Biochemist: The target is a flavodoxin-like domain-containing protein from Methanobrevibacter.

Target sequence: MKSIIIYESIHHNNTEKIAKTIANEINAELLNVKNFNDSHRNLDDYDLVGFGSGIYYGKIHKNIKKFIENIEHMDNQKTFIFTTSGRDKKDFNKKFRDILDLNGFNVVADFNCKGFDTFGPIKLIGGINKGRPNEKDVDNAKKFSKSLLK

Starting minibinder: SLFEFIEEAVEKNGADEEIKQELIEVLYEYYEDFKENGGDDEEDFEEFEEDFEDHIELFFELINQ

The two are predicted to dock like this:
């Protein structure tokens, strides 16, 4: 199974940590979305495509959203998604799945975990979820990754 | 507006002027960052506002523990 993970990660690199964990478990190629065009890769060559984003300003990163919206419509491409967020108040993966569905991706699995977040007012108290993603979060990402190989 | 939301939240929680001014400074910094990095349409701004309001509520929840 030939797999690639496309992600964006800024600030505390929460999403990058999860992306590396999944890539190692399924032997996926790993690529920051900003480097995709220079890589000369074609998503049609992969059996499985993963998308990863942190939650910034209440939404997935604009670079991931723009990438999905600007590529050619896929033909039911097998896909998984993952996000990292400071809070779990909303289902951020629903919106992520919806934009992928519109572009012909078939999202078969999704993952979310908490990450260290210093956004906005909580900066004044040093943030929330310090130390996240932790080893348990990594173990959960590994379990998620093994389910993708089935 | 988010300024009005801050003032109401500060009054509701019995916080002082120093906390109010710190929250205003945080709002200004993150609004400028949003203008550069977060998006450029009304839906993006509405999501930013909701998320910031939620974080103000979380801030007061945590300091009042």
């Amino acid at each position: 199974m030939k797999s690639i993970i496309i992600y964006e990660s800024i600030h505390h690199n929460n999403t990058e940590k999860i992306a590396k964990t999944i890539a190692n478990e399924i032997n996926a190629e790993l690529l920051n979305v900003k480097n995709f065009n220079d890589s000369h890769r074609n998503l049609d060559d992969y059996d499985l495509v993963g998308f990863g984003s942190g939650i910034y300003y209440g939404k997935i990163h604009k670079n991931i959203k723009k990438f999905i919206e600007n590529i050619e419509h896929m033909d039911n491409q097998k896909t998984f998604i993952f996000t990292t967020s400071g809070r779990d108040k909303k289902d951020f993966n629903k919106k992520f799945r919806d934009i992928l569905d519109l572009n012909g991706f078939n999202v078969v699995a999704d993952f979310n975990c908490k990450g260290f977040d210093t956004f906005g007012p909580i900066k004044l108290i040093g943030g929330i979820n310090k130390g996240r993603p932790n080893e348990k979060d990594v173990d959960n990402a590994k379990k998620f990754s093994k389910s993708l190989l089935k | 507006s988010l300024f009005e939301f801050i003032e109401e939240a500060v009054e509701k929680n019995g916080a002082d002027e120093e906390i109010k001014q710190e929250l205003i400074e945080v709002l200004y910094e993150y609004y400028e960052d949003f203008k550069e990095n977060g998006g450029d349409d009304e839906e993006d701004f509405e999501e930013f506002e909701e998320d910031f309001e939620d974080h103000i509520e979380l801030f007061f929840e945590l300091i009042n523990q």

Structural biologist: All structures and binding outcomes here are computed estimates, and none has been measured.

Biochemist: Does D51A+H55G+L58I weaken the interaction?

Structural biologist: No, predicted binding is essentially unaffected. In the binder's third helix, Ala51 trades contact with the target's Tyr57 and Gly58 for a backbone hydrogen bond to Arg87. Gly55 loses most of histidine's contact with target Pro121 and Ile122, while Ile58 keeps leucine's partners. Gains and losses may cancel, and the starting design remains our reference.

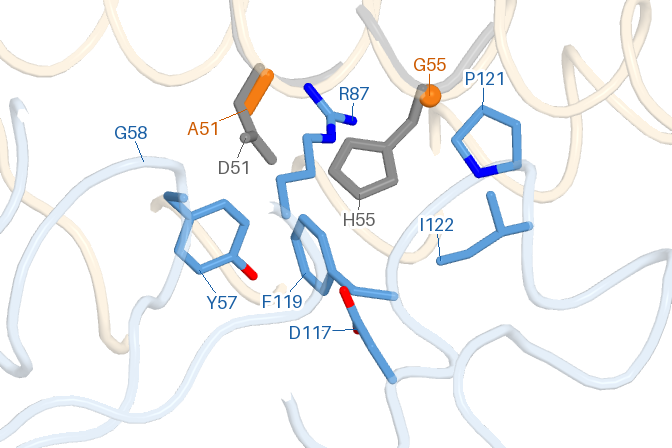
D51A and H55G near target Tyr57, Arg87 and Pro121, with old side chains gray, new ones orange and target residues blue. Each close-up shows one of several predicted models, with close polar atoms joined by dashes; the text counts only contacts that most of the models share.

Biochemist: If E47P+F59I were built, would it beat the reference?

Structural biologist: Probably not; they are predicted to be even. In helix 3, Pro47 gives up a salt bridge to target Lys95 and touches Gly58. Ile59 remains hydrophobic, keeping target Pro121 and Ile125 and exchanging Leu124 for Ile122.

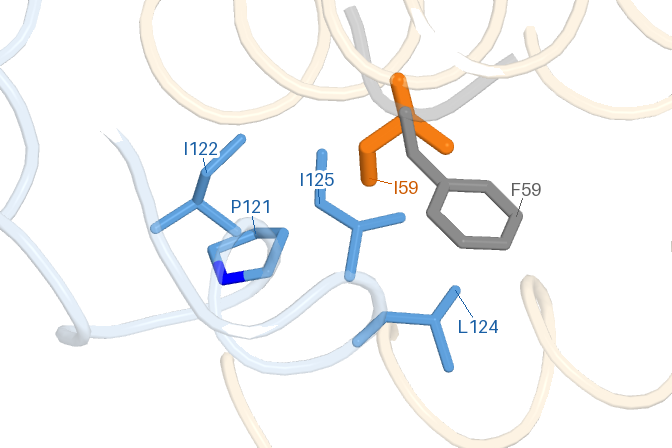
F59I beside target Pro121, Ile122, Leu124 and Ile125.

Biochemist: If H55R were the only difference, would binding stay the same?

Structural biologist: No, it is predicted to increase. Histidine rests against target Pro121 and Ile122. The longer, positively charged arginine keeps Pro121, forms a salt bridge with Asp117 and hydrogen-bonds to the Phe119 backbone, which probably explains the gain. This mutant becomes the reference.

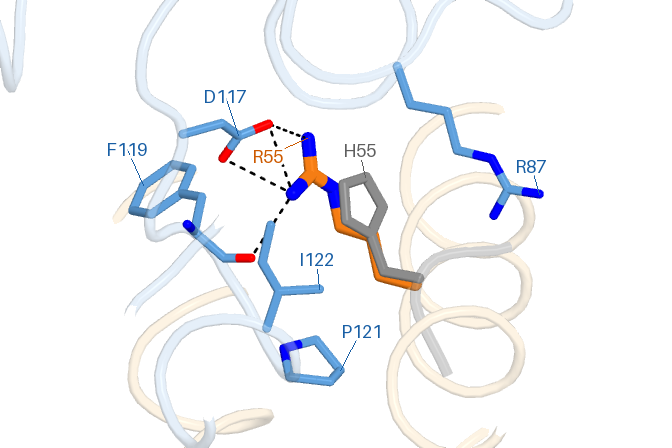
H55R with target Asp117, Phe119 and Pro121.

Biochemist: What's the effect of D33F+E47D?

Structural biologist: Positive, by prediction. In helix 2, Phe33 exchanges hydrogen bonds with target His11 and Tyr57 for ring packing among Ile10, Tyr56, Tyr57 and Phe119. The shorter Asp47 pairs with target Lys59 instead of Lys95. Either could be responsible, and both carry forward.

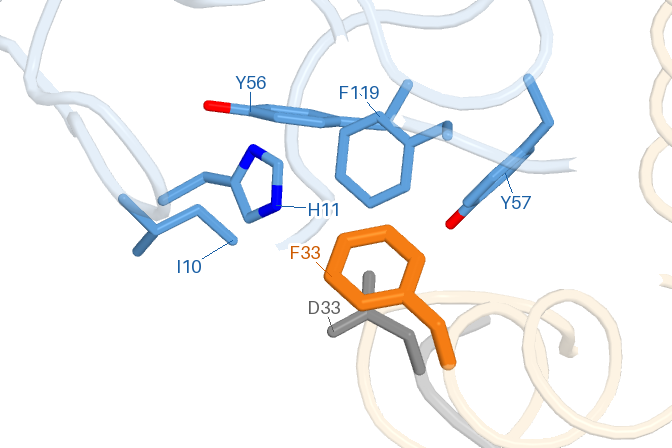
D33F among target Ile10, His11, Tyr56, Tyr57 and Phe119.

Biochemist: Is it true that F59L+L62K would leave binding unaffected?

Structural biologist: No, predicted binding drops sharply, and the binder cannot be placed reliably. In the reference, these helix 3 residues cover the target's hydrophobic Pro121, Leu124 and Ile125. Since isoleucine at 59 is tolerated in an earlier mutant, I suspect the charged Lys62, but that isn't isolated.

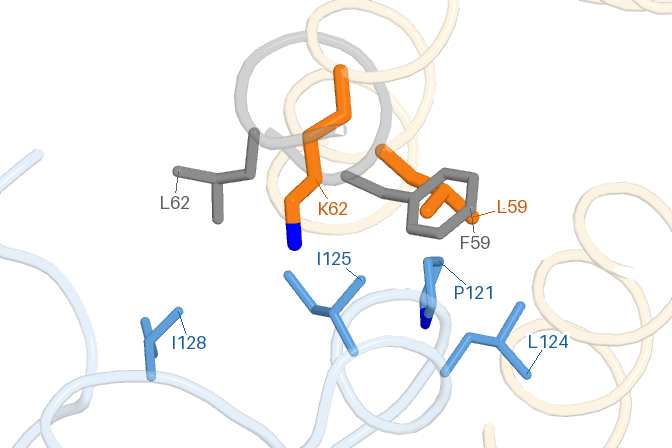
F59L and L62K, laid onto the earlier design's pose, near target Pro121, Leu124 and Ile125.

Biochemist: Does N37E+R55D weaken the interaction?

Structural biologist: Yes, greatly, in the prediction. In helix 2, Asn37 only grazes the target, whereas Glu37 hydrogen-bonds to its His61. Asp55 finds target Arg87 but loses the bonds to Asp117 and Phe119. Reversing the charge near Asp117 is the likelier cost.

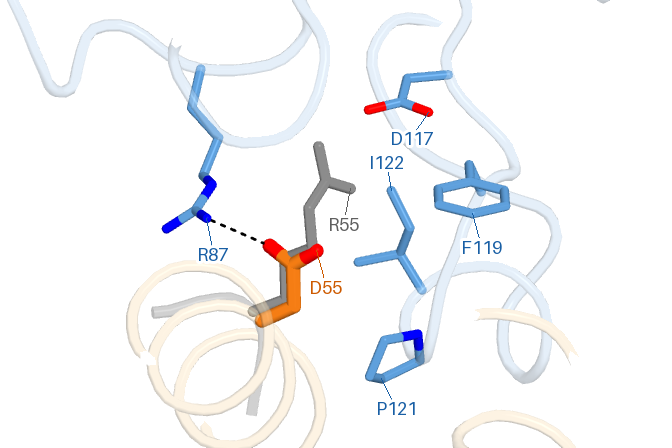
R55D with target Arg87, Asp117 and Phe119.

Biochemist: Would an R55G mutant outdo the reference?

Structural biologist: Probably not; it is expected to fall short. Glycine has no side chain to reach target Asp117 or Phe119 and hardly meets Pro121. Binder Asp51 gains a backbone hydrogen bond to target Arg87, apparently too little compensation. This single replacement confirms arginine's value in the models.

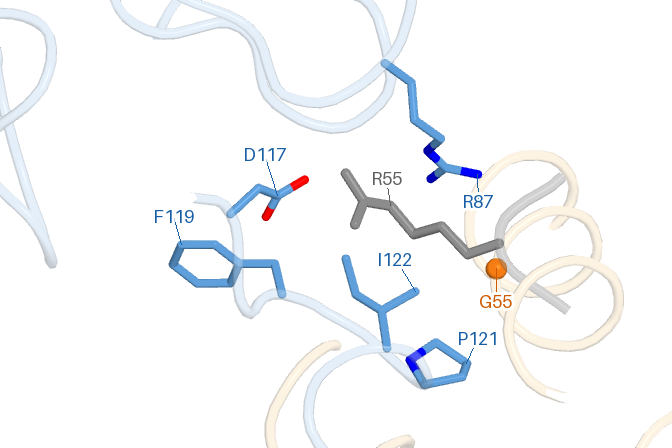
R55G near target Asp117, Phe119 and Pro121.

Biochemist: With V26I+N37D+D47I as the only difference, would binding hold steady?

Structural biologist: No, it is predicted to fall steeply. In helix 2, Ile26 keeps valine's contacts with target Gly120, Pro121 and Leu124 and adds Lys123, while Asp37 settles against Tyr57 and Lys62. Ile47 still touches target Lys59 but cannot form a salt bridge. That loss, or crowding at 26, might contribute.

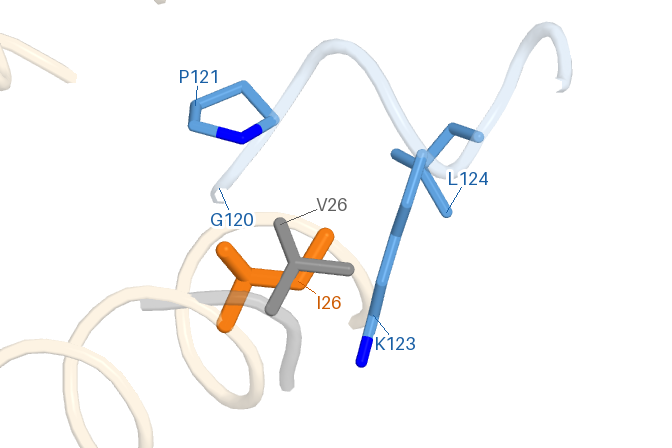
V26I against target Gly120, Pro121, Lys123 and Leu124.

Biochemist: What does V26H+G39L+D54Y do?

Structural biologist: Negative, and strongly so in the model. His26 puts a larger, polar ring against valine's mostly nonpolar partners. Leu39 replaces a flexible loop glycine and finds no lasting contact. In helix 3, Tyr54 leans on target Arg87 but loses the backbone hydrogen bond to it, and binder Phe48 leaves target Tyr57. I can't single out a cause.

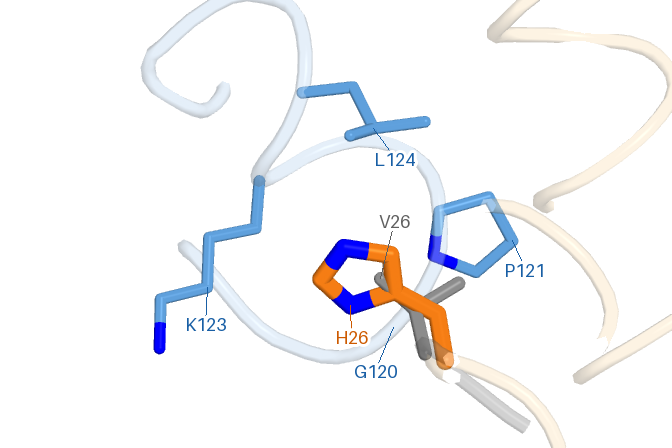
V26H beside target Gly120, Pro121, Lys123 and Leu124.

Biochemist: Is it true that F33D+N37Q+I56L makes no difference to binding?

Structural biologist: No, predicted binding rises. The restored Asp33 swaps ring packing for hydrogen bonds to target His11 and Tyr57. Gln37 reaches further than asparagine, lying against Ile10 and Tyr57 and hydrogen-bonding to His61. In helix 3, Leu56 keeps isoleucine's contact with target Pro121. Binder Asp40 and Asp44 also gain salt bridges to target Lys62. This polar network may explain the gain, and all three replacements enter the reference.

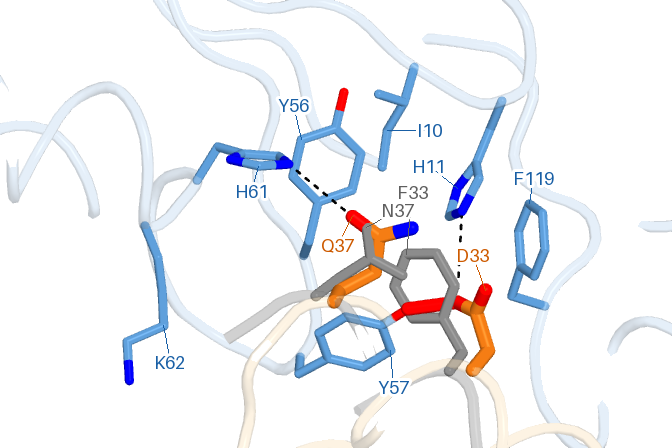
F33D and N37Q with target Ile10, His11, Tyr57 and His61.

Biochemist: Does G38S+D44E+L62S loosen the interaction?

Structural biologist: Yes, it is predicted to. In the loop, Ser38 hydrogen-bonds to target Lys59, replacing glycine's backbone bond to Lys62. In helix 3, Glu44 pairs with target Lys65 instead of Lys59 and Lys62, and Ser62 offers Ile125 a small polar group in place of leucine. Binder Asp33 also loses hydrogen bonds, so the cost may be spread out.

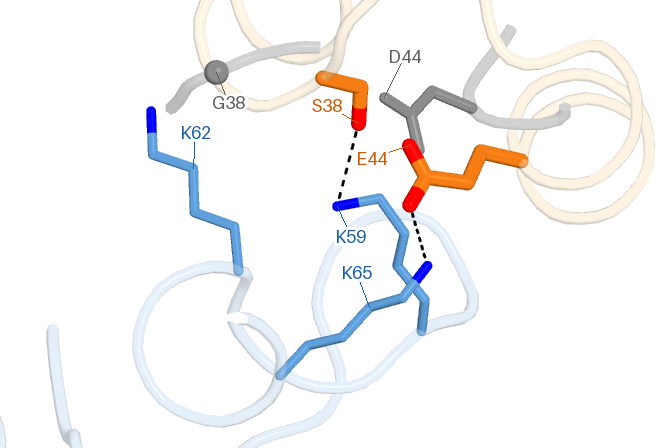
D44E and G38S near target Lys59, Lys62 and Lys65.

Biochemist: Assuming F48Y were made, would it beat the reference?

Structural biologist: Probably not; predicted binding is weaker. Either ring at this helix 3 position meets target Tyr57. The added hydroxyl may unsettle the neighbors, since binder Asp33 loses its bond to target His11 and Gln37 loses contact with Tyr57.

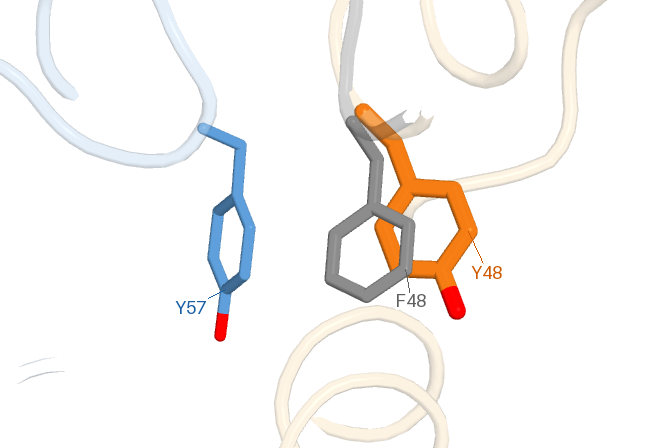
F48Y beside target Tyr57.

Biochemist: If only D51R+L62F differed, would binding be the same?

Structural biologist: No, the computed decrease is large. Arg51 leaves target Gly58 and reaches Phe119 and Asp117, already the partner of binder Arg55. Phe62 keeps leucine's contact with target Ile125. Binder Tyr30, Asp33 and Gln37 all lose packing against target Tyr57, so the extra bulk may disturb the fit despite the new salt bridge.

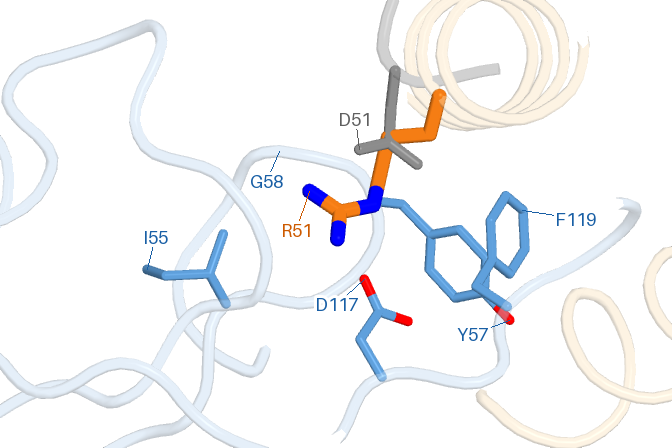
D51R with target Tyr57, Gly58, Asp117 and Phe119.

Biochemist: And the effect of D44S+F48Y?

Structural biologist: Negative, as modelled. Neutral Ser44 replaces salt bridges to target Lys59 and Lys62 with a hydrogen bond to Lys59, while Tyr48 stays against Tyr57. F48Y is unfavorable by itself, so serine's share is unclear.

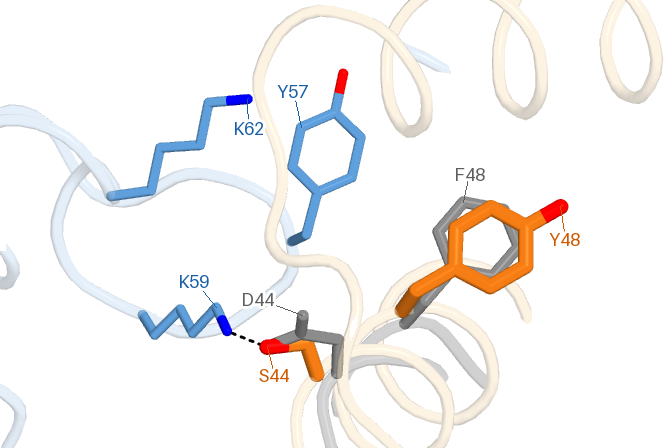
D44S and F48Y near target Tyr57, Lys59 and Lys62.

Biochemist: Is it true that Q37E would leave binding unaffected?

Structural biologist: Yes, essentially, in the prediction. Glutamate gives up target Ile10 and His61 but hydrogen-bonds to Tyr57 and, through the backbone, Lys62, while binder Asp33 loses hydrogen bonds. It looks like an even trade, so Gln37 stays. This also points toward R55D as the trouble in N37E+R55D.

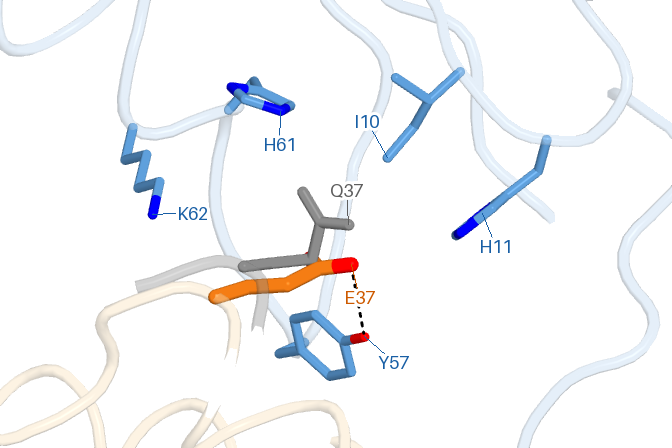
Q37E among target Ile10, Tyr57, His61 and Lys62.

Biochemist: Does D33I+D54M+L56A weaken the interaction?

Structural biologist: Yes, predicted binding declines. Ile33 touches target Phe119 but has neither aspartate's hydrogen bonds nor phenylalanine's broad contact around Tyr57. Met54 touches target Arg87 without the backbone bond, and the smaller Ala56 still meets Pro121. Any of these could contribute.

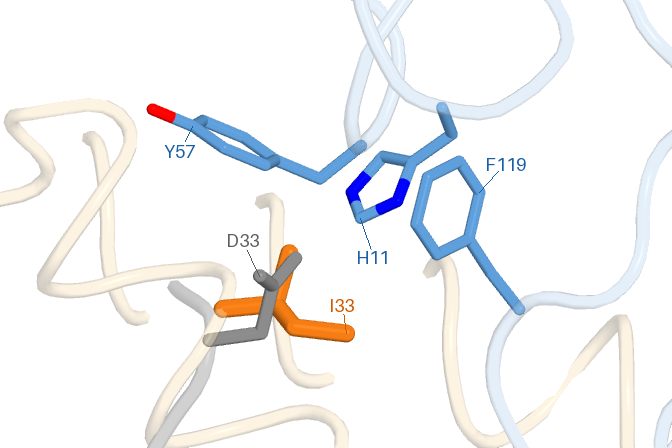
D33I near target His11, Tyr57 and Phe119.

Biochemist: If F48I were built, would it surpass the reference?

Structural biologist: Probably not; it is predicted to bind less well. Isoleucine scarcely reaches target Tyr57, where phenylalanine makes steady contact. With tyrosine also falling short, the site seems to suit a plain aromatic ring.

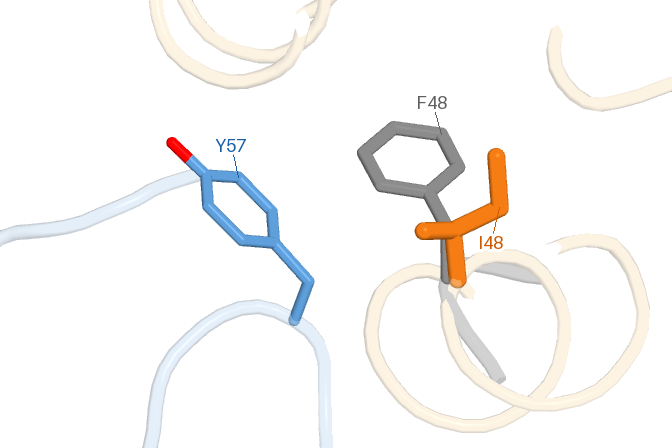
F48I beside target Tyr57.

Biochemist: Which design comes out best overall?

Structural biologist: The one carrying N37Q+E47D+H55R+I56L. It is predicted to bind far better than the start, with a confidently modelled interface.

Final sequence: SLFEFIEEAVEKNGADEEIKQELIEVLYEYYEDFKEQGGDDEEDFEDFEEDFEDRLELFFELINQ

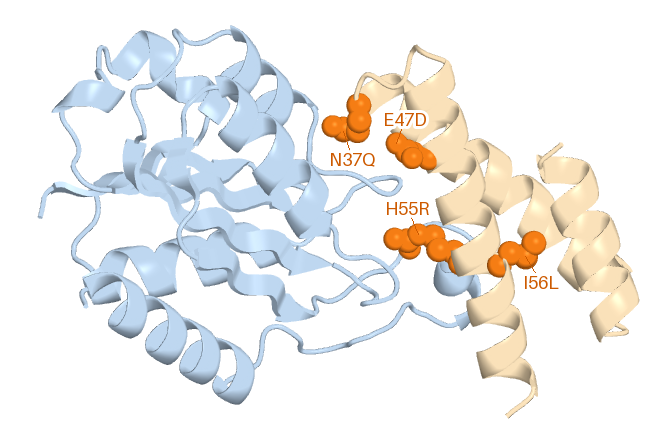
The final complex, with the target pale blue, the binder pale orange and side chains that differ from the start as orange spheres.

Biochemist: So what does this target want from a binder?

Structural biologist: The predictions favor hydrophobic cover over the target's Pro121, Ile122, Leu124 and Ile125, supplied by binder Leu23, Val26, Phe52, Leu56, Leu58, Phe59 and Leu62. They favor surrounding target Tyr57 with binder Tyr30, Phe34 and Phe48, alongside hydrogen bonds from Asp33 and glutamine or glutamate at 37. Binder Asp40, Asp44 and Asp47 complement the target's Lys59 and Lys62.

Single replacements give the clearest evidence: arginine at binder position 55, reaching target Asp117 and the Phe119 backbone, beats histidine and glycine, and phenylalanine at 48 beats tyrosine and isoleucine. Less certainly, because the replacements come in combinations, the predictions argue against aspartate at 55, arginine at 51, larger residues at 26, and replacing Asp54 or Leu62.